Nanobody substitutions at a helical face of a Clostridium enzyme IIA component

This site asks a binder to cover exposed aromatic and aliphatic side chains while satisfying the polar and charged groups among them. It is a mostly helical surface on the lichenan-specific phosphotransferase enzyme IIA component from Clostridium. All structures and binding outcomes here are computed, not measured.

Target sequence: MEGMELIAFNIISNVGTAKSMGIQALIKGRGGNVEEAEKLLEDASVFMREGHKSHAQLIQEEAKGNKQELSLILMHAEDQLMASEIILSLAKEILYMQKEINDLKKK

Starting nanobody: EVQLVESGGGLVQPGRSLTLSCAASGFTLRGNSAGWYRQAPGKQRELVAAIKNGNTYYADSVKGRFTISRDNAKNSIYLQMNSLRPEDTALYYCAAIESATETTYWGQGTQVTVSS

Folding the sequences together gives this model.
């Protein structure tokens, strides 16, 4: 299962990077660096897309192989993909809220 | 503060060998997974090798030519690259996944250029 281990590693590393960038974007936005925060969220989407591409490879391998065999690393990669997607979606909404807070503080 | 620092890149002729090093600080590589990525100009970054719990994994394009290893005493991973080809020319990055947090750390990259 060498190919599946590489695919899982690639999913986890990419979506984990996206998750970290989403958290960094919130920190930057809270500090007033809204443009940098928006750039981080854009860049994080690139890593999420790469994670989804690797996930599609995993689905293709499962369609060719034994569907009865579950792998903890594959389940973990799926969990990290979903967690990162949710974190990025929330980060976008929180950044909008942060922009409003920053504007109100200038009044 | 977590840092991954690559070294060992350079210009080499086709058919020769090169060893890349990646030293970690701020966390322990033992018990975590790590890998080497490369990015050629105009291409997307690709995973070429990974190591977890003493098991090693390789992309088909480098299998039999590249070897990933880990030295826990030096908190480092290595990529031994043999029989280098011009298509191996890329910026090589190490990456580590901290299992407790699932955070991925990246190095800055080290350039490998294979040309006559």
């Amino acid at each position: 299962m060498e190919g599946m281990e590489l695919i899982a590693f690639n999913i986890i590393s990419n979506v984990g990077t996206a998750k970290s960038m989403g958290i960094q974007a919130l920190i930057k936005g809270r500090g007033g660096n809204v443009e940098e925060a928006e750039k981080l969220l854009e860049d994080a989407s690139v890593f999420m897309r790469e994670g989804h591409k690797s996930h599609a490879q995993l689905i293709q391998e499962e369609a060719k192989g034994n569907k009865q065999e579950l792998s903890l690393i594959l389940m973990h990669a799926e969990d990290q993909l979903m967690a990162s997607e949710i974190i990025l979606s929330l980060a976008k909404e929180i950044l909008y809220m942060q922009k409003e807070i920053n504007d109100l503080k200038k009044k | 503060e977590v840092q991954l620092v690559e070294s060992g890149g350079g210009l080499v002729q086709p058919g020769r060998s090169l060893t890349l090093s990646c030293a970690a600080s701020g966390f322990t590589l033992r018990g975590n997974s790590a890998g080497w990525y490369r990015q050629a100009p105009g291409k997307q970054r690709e995973l070429v090798a990974a190591i977890k719990n003493g098991n090693t994994y390789y992309a088909d394009s480098v299998k039999g030519r590249f070897t990933i290893s880990r030295d826990n005493a030096k908190n480092s991973i290595y990529l031994q690259m043999n029989s280098l080809r011009p298509e191996d020319t890329a910026l090589y990055y190490c990456a580590a996944i901290e299992s407790a947090t699932e955070t991925t750390y990246w190095g800055q990259g080290t350039q490998v250029t294979v040309s006559s």

Numbering is sequential along each chain, not by an antibody scheme, and residues are the nanobody's unless marked as the target's. Initially, S33, Y37, L47, A50 and I97 surround target F9. Y57 in CDR2 lies against target E2, E5 and L6, while E102 and T104 in CDR3 supply hydrogen bonds. Each round modifies the running best, which begins as this design.

Round 1. A50->M + T101->A + E102->Q is predicted to bind far worse. A50 sits against target F9, E102 hydrogen-bonds to target H76, and T101 has no stable partner. The variant cannot be placed reliably, so crowding by methionine is only one possible cause.

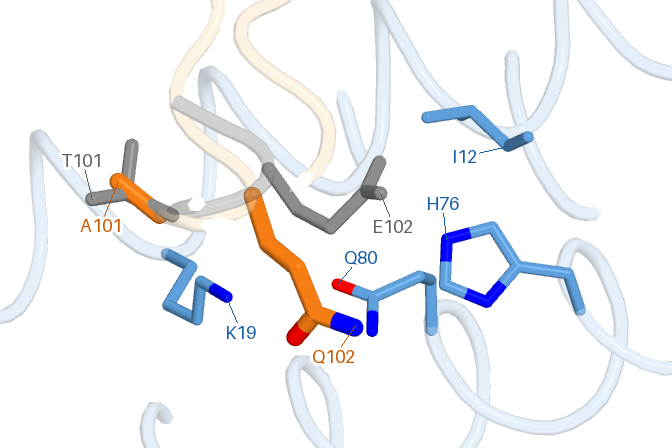
E102->Q and T101->A overlaid on the earlier pose near target H76 and Q80, with old side chains gray, new ones orange and target residues blue. Dashes in these pictures mark polar contacts in a single prediction; a bond that most other predictions lack is treated as absent in the text.

Round 2. R30->S + E98->D + E102->Q leaves predicted binding about the same and is not kept. Positions 30 and 98 make no lasting contact before or after. Glutamine preserves the hydrogen bond to target H76 and the packing against target H76 and Q80, suggesting that position 102 needs no charge.

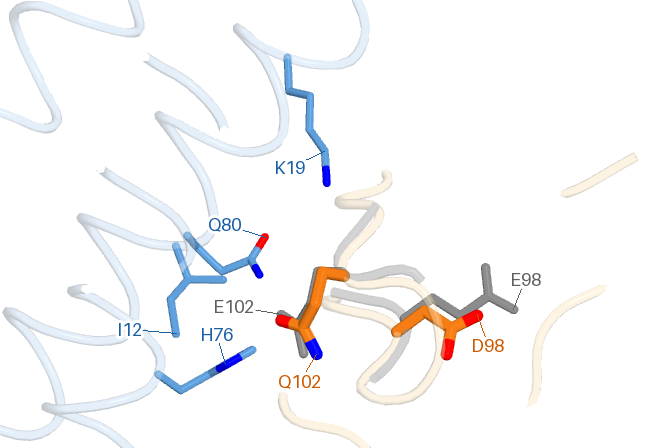
E102->Q and E98->D with target I12, K19, H76 and Q80.

Round 3. Y57->L + Y58->D is computed to be unfavorable. Y57 originally covers target E2, E5 and L6, and the Y58 backbone hydrogen-bonds to target E2. The new geometry is uncertain, but losing the broad ring or adding an acid near these glutamates could be costly.

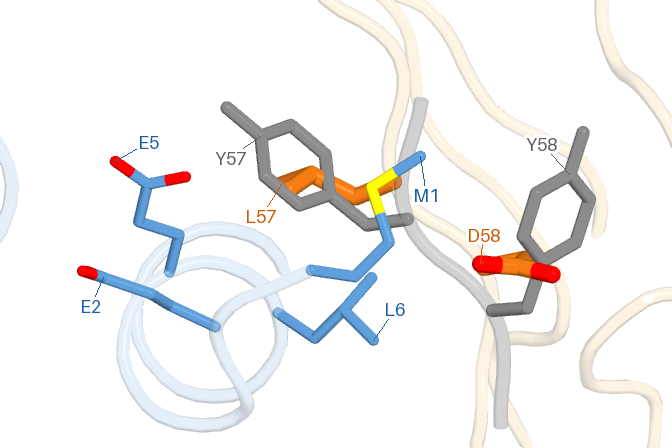
Y57->L and Y58->D with target E2, E5 and L6.

Round 4. S33->T is predicted to weaken binding greatly. This CDR1 serine rests against target F9, and the variant has no dependable pose. Threonine keeps the hydroxyl and adds only a methyl group, which suggests very little spare room.

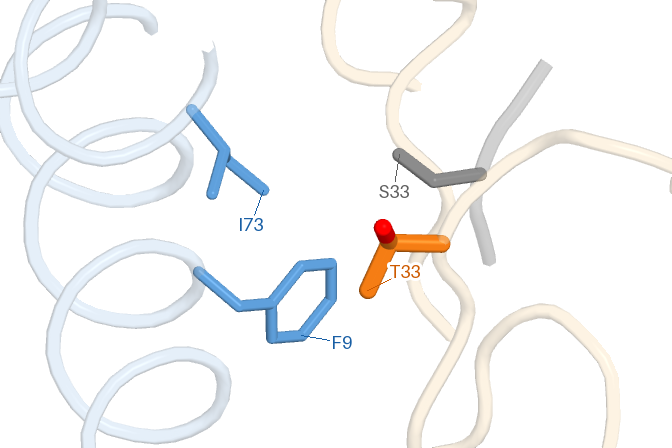
S33->T with target F9 and I73.

Round 5. S33->I + A34->S + A59->D is much less likely to bind, by the model. Beforehand, S33 contacts target F9, A34 grazes it, and A59 grazes target L6. The new contacts are unresolved; bulk at position 33 is a plausible cause, though it is not isolated here.

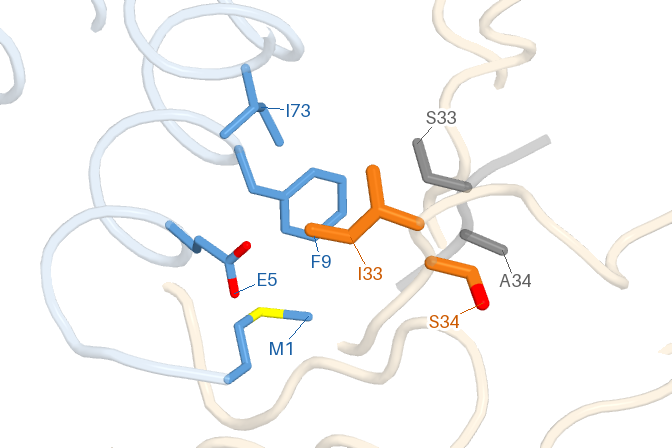
S33->I and A34->S with target E5, F9 and I73.

Round 6. S33->I alone is predicted to bind far worse, so it could account for the previous result. Again no reliable complex emerges. Isoleucine and threonine differ in polarity but both branch next to the backbone, pointing to a problem of shape beside target F9.

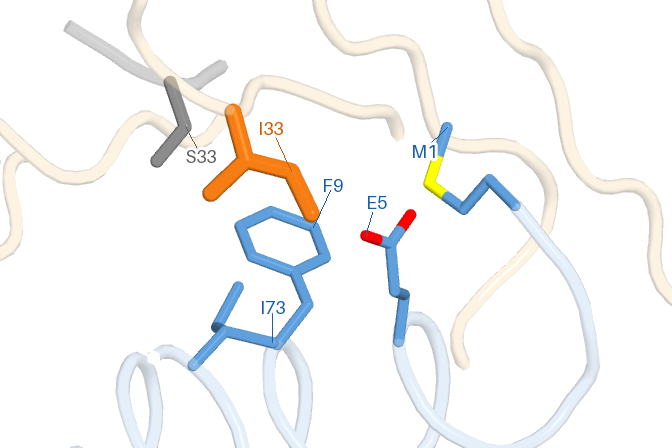
S33->I with target M1, E5, F9 and I73.

Round 7. G35->V + T104->L is computed to be strongly unfavorable. G35 lies at the edge of target F9, while T104 touches target S13 and hydrogen-bonds to its backbone. Valine may crowd the ring, and leucine lacks a hydroxyl, but no trustworthy structure distinguishes these explanations.

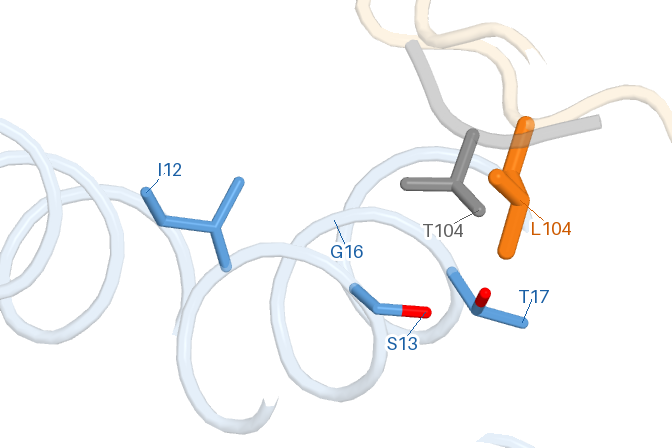
T104->L with target I12, S13, G16 and T17.

Round 8. T104->Y is predicted to weaken binding sharply. The variant's placement is uncertain. Tyrosine carries its hydroxyl much farther out than threonine, so it probably cannot reproduce the close hydrogen bond to the backbone of target S13.

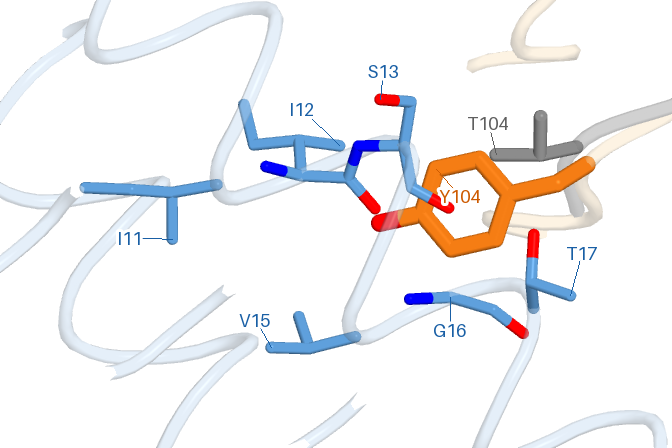
T104->Y overlaid on the earlier pose near target I12, S13, G16 and T17.

Round 9. With A50->R + I97->L, the nanobody is far less likely to bind, by the model. Both original residues meet target F9, and I97 also reaches target I12 and S13. The new contacts cannot be assigned, although a long, charged arginine seems poorly suited to this nonpolar cluster.

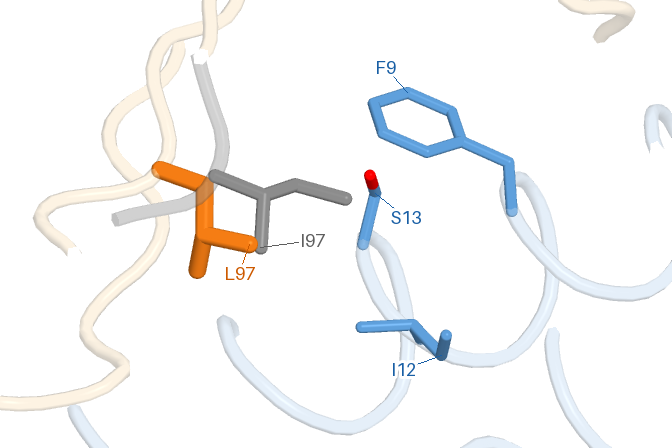
I97->L with target F9, I12 and S13.

Round 10. K52->M is predicted to strengthen binding and gives a new running best. The CDR2 lysine only brushes target I73, whereas methionine packs against target E5 and F9. A flexible, uncharged chain probably extends the cover around the target ring without the cost of burying a charge.

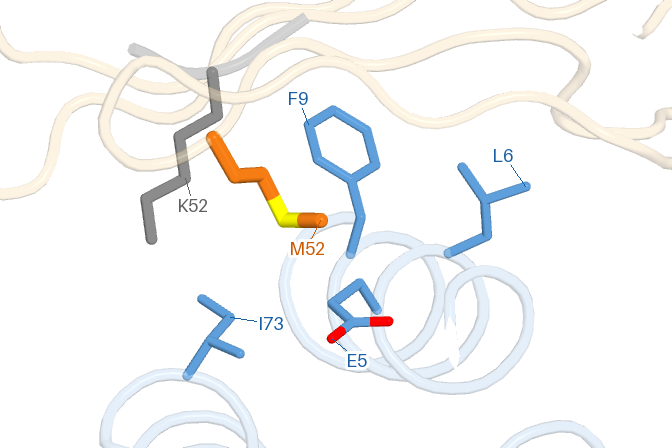
K52->M with target E5, L6, F9 and I73.

Round 11. A59->K + T103->F is computed to be favorable, and both are carried forward. Position 59, formerly just grazing target L6, now forms a salt bridge with target E2, which loses its bridge to K63 and its packing with Y57. In CDR3, marginal contact with target S20 gives way to a phenyl ring lying across target K19, S20 and I23. Nearby, T104 gains packing against target G16 and T17, and the T101 backbone bonds to target K19. Either substitution could supply the benefit.

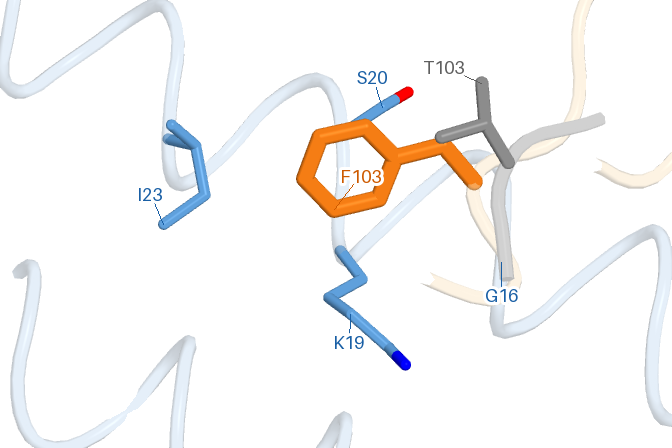
T103->F with target G16, K19, S20 and I23.

Round 12. Y58->I + I97->V + E98->D is predicted to bind better and becomes the running best. Position 58 still only skims target L6, V97 retains contact with target F9, I12 and S13, and position 98 remains unengaged. The T101 backbone bond to target K19 disappears. These contacts do not explain the gain.

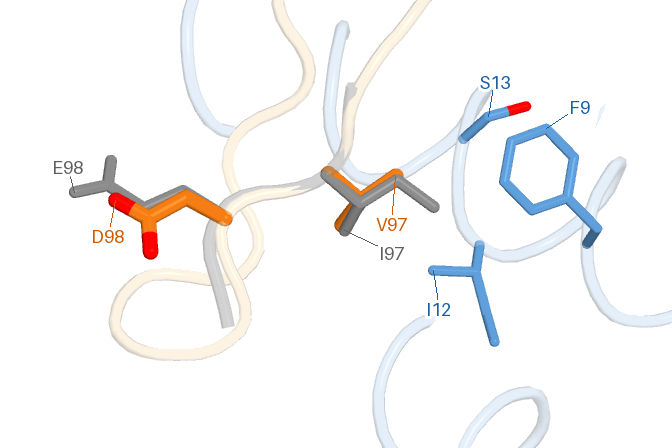
I97->V and E98->D with target F9, I12 and S13.

Round 13. S33->V + F103->Y is less likely to bind, by the model. Both positions keep their partners, but V97 loses contact with target F9. Branching at position 33 may disturb that cluster, consistent with rounds 4 and 6, although the added tyrosine hydroxyl could also contribute.

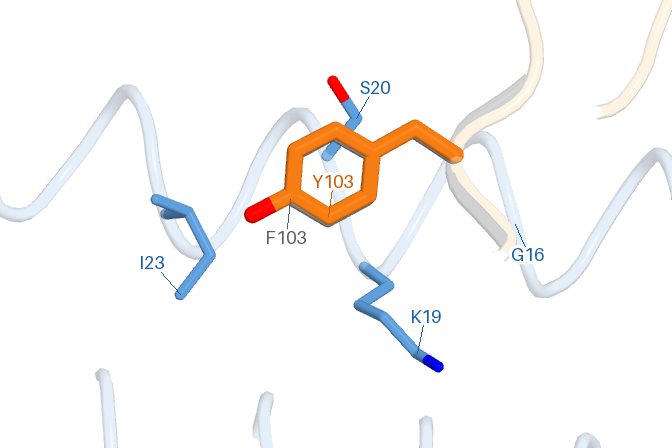
F103->Y with target G16, K19, S20 and I23.

Round 14. A50->Y is computed to be highly unfavorable. Tyrosine still contacts target F9, and Y57 joins it, but S33 and Y37 lose that ring. Y37 also trades its hydrogen bond to target S13 for simple packing. The larger residue appears to disrupt a pocket that alanine leaves open.

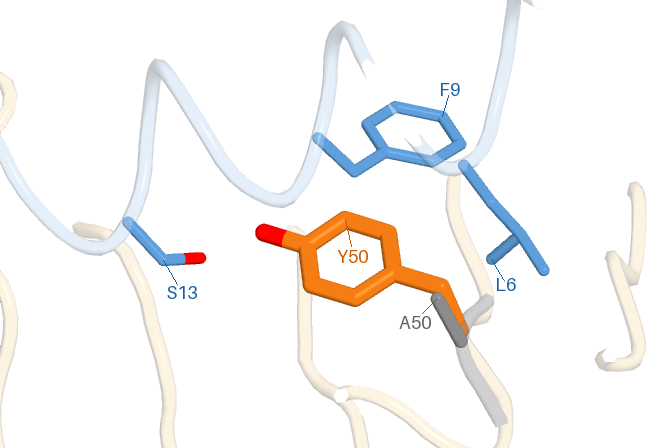
A50->Y with target L6, F9 and S13.

Round 15. Y57->K + T104->S is predicted to bind much worse. Yet K57 stays against target E5 and L6 and adds a salt bridge to that glutamate, while S104 keeps threonine's contacts and adds a hydrogen bond to the backbone of target I12. The contacts leave the loss unexplained, though the missing ring or methyl group may loosen the fit.

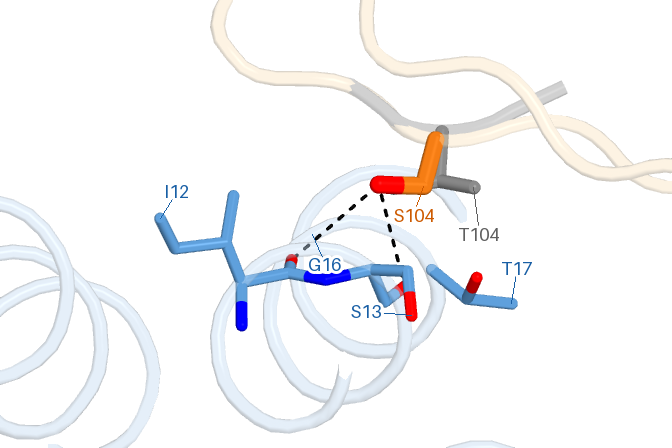
T104->S with target I12, S13, G16 and T17.

Round 16. A95->L + F103->W is predicted to weaken binding severely. Where alanine scarcely reaches target F9, leucine presses against target F9 and S13, and tryptophan loses phenylalanine's contact with target K19. Y37 parts from target F9, V97 from target I12, and T104 loses a backbone hydrogen bond with target G16. Extra bulk at either position may displace these neighbors.

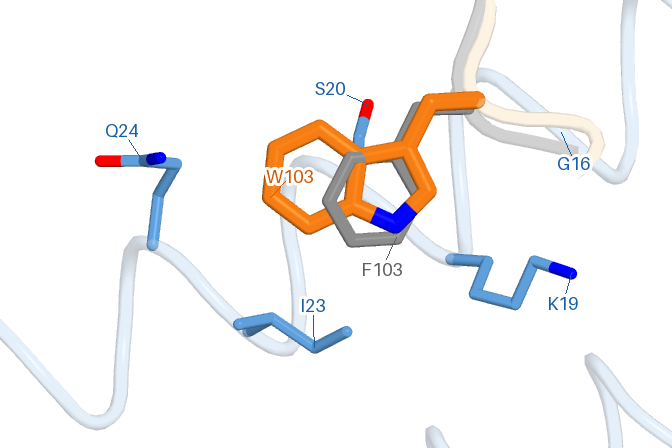
F103->W with target K19, S20, I23 and Q24.

Round 17. V97->I + F103->V is computed to be unfavorable. Position 97 keeps the same partners, while V103 touches target K19 and S20 but no longer reaches target I23. Reduced coverage of the helix, the return of isoleucine, or both may be responsible.

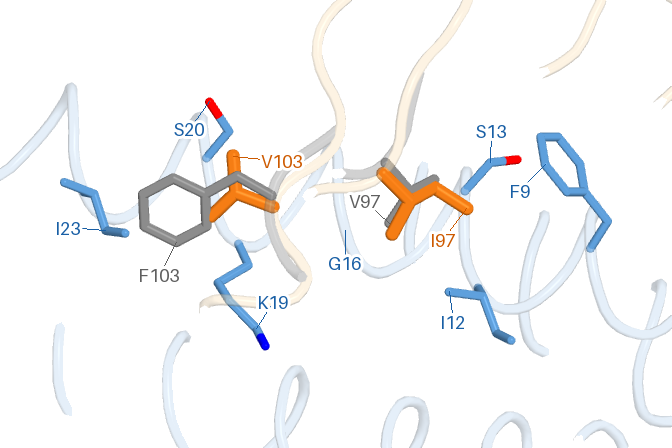
F103->V and V97->I with target F9, I12, K19, S20 and I23.

Round 18. E102->S + F103->L has little effect on predicted binding and is not adopted. Serine still hydrogen-bonds to target H76 and touches target Q80. Leucine gives up target I23 and V97 loses target I12, perhaps offset by new backbone hydrogen bonds from T101 to target K19 and from T104 to target S20. Reaching target I23 therefore seems dispensable.

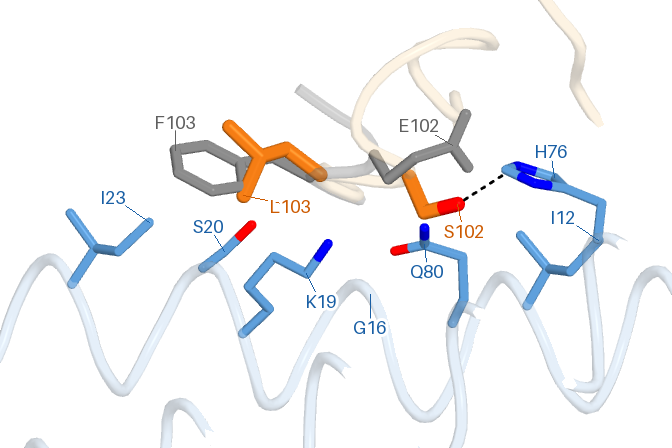
E102->S and F103->L with target K19, S20, I23, H76 and Q80.

The overall best is the round 12 design, carrying K52->M + Y58->I + A59->K + I97->V + E98->D + T103->F. It is predicted to bind far better than the start, with moderate confidence in the modelled interface.

Final nanobody: EVQLVESGGGLVQPGRSLTLSCAASGFTLRGNSAGWYRQAPGKQRELVAAIMNGNTYIKDSVKGRFTISRDNAKNSIYLQMNSLRPEDTALYYCAAVDSATEFTYWGQGTQVTVSS

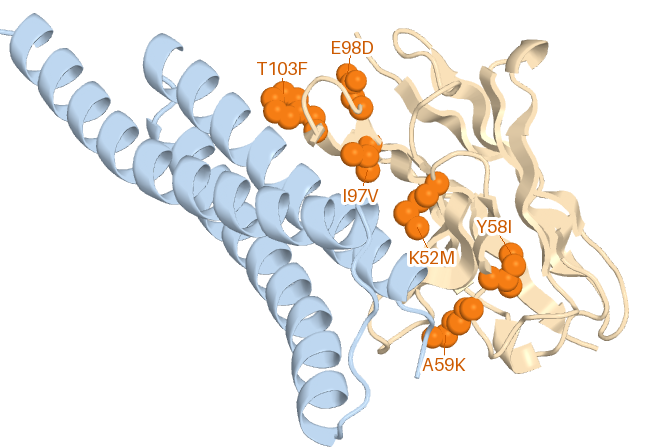
The final complex, with the target pale blue, the nanobody pale orange and side chains that differ from the start as orange spheres.

The predictions favor a close-fitting pocket around target F9, with small residues at 33 and 50, walls formed by Y37, L47 and V97, and a flexible, nonpolar methionine at 52. Keeping 35 and 95 small also appears preferable, although neither is tested alone.

Around this pocket, the favored design places aromatic Y57 over target E5 and L6, positive K59 beside target E2, and hydrophobic F103 along target K19, S20 and I23, where leucine may also serve. Hydrogen bonds run from Y37 to target N10 and S13, from compact T104 to the target backbone, and from W106 to target T17. Position 102 appears to accept several polar side chains that bond to target H76.

The predictions argue against branching at 33, bulk at 50 and large residues at 104. They also caution against judging by added contacts, since a variant can gain a salt bridge and a hydrogen bond and still be computed to bind much worse.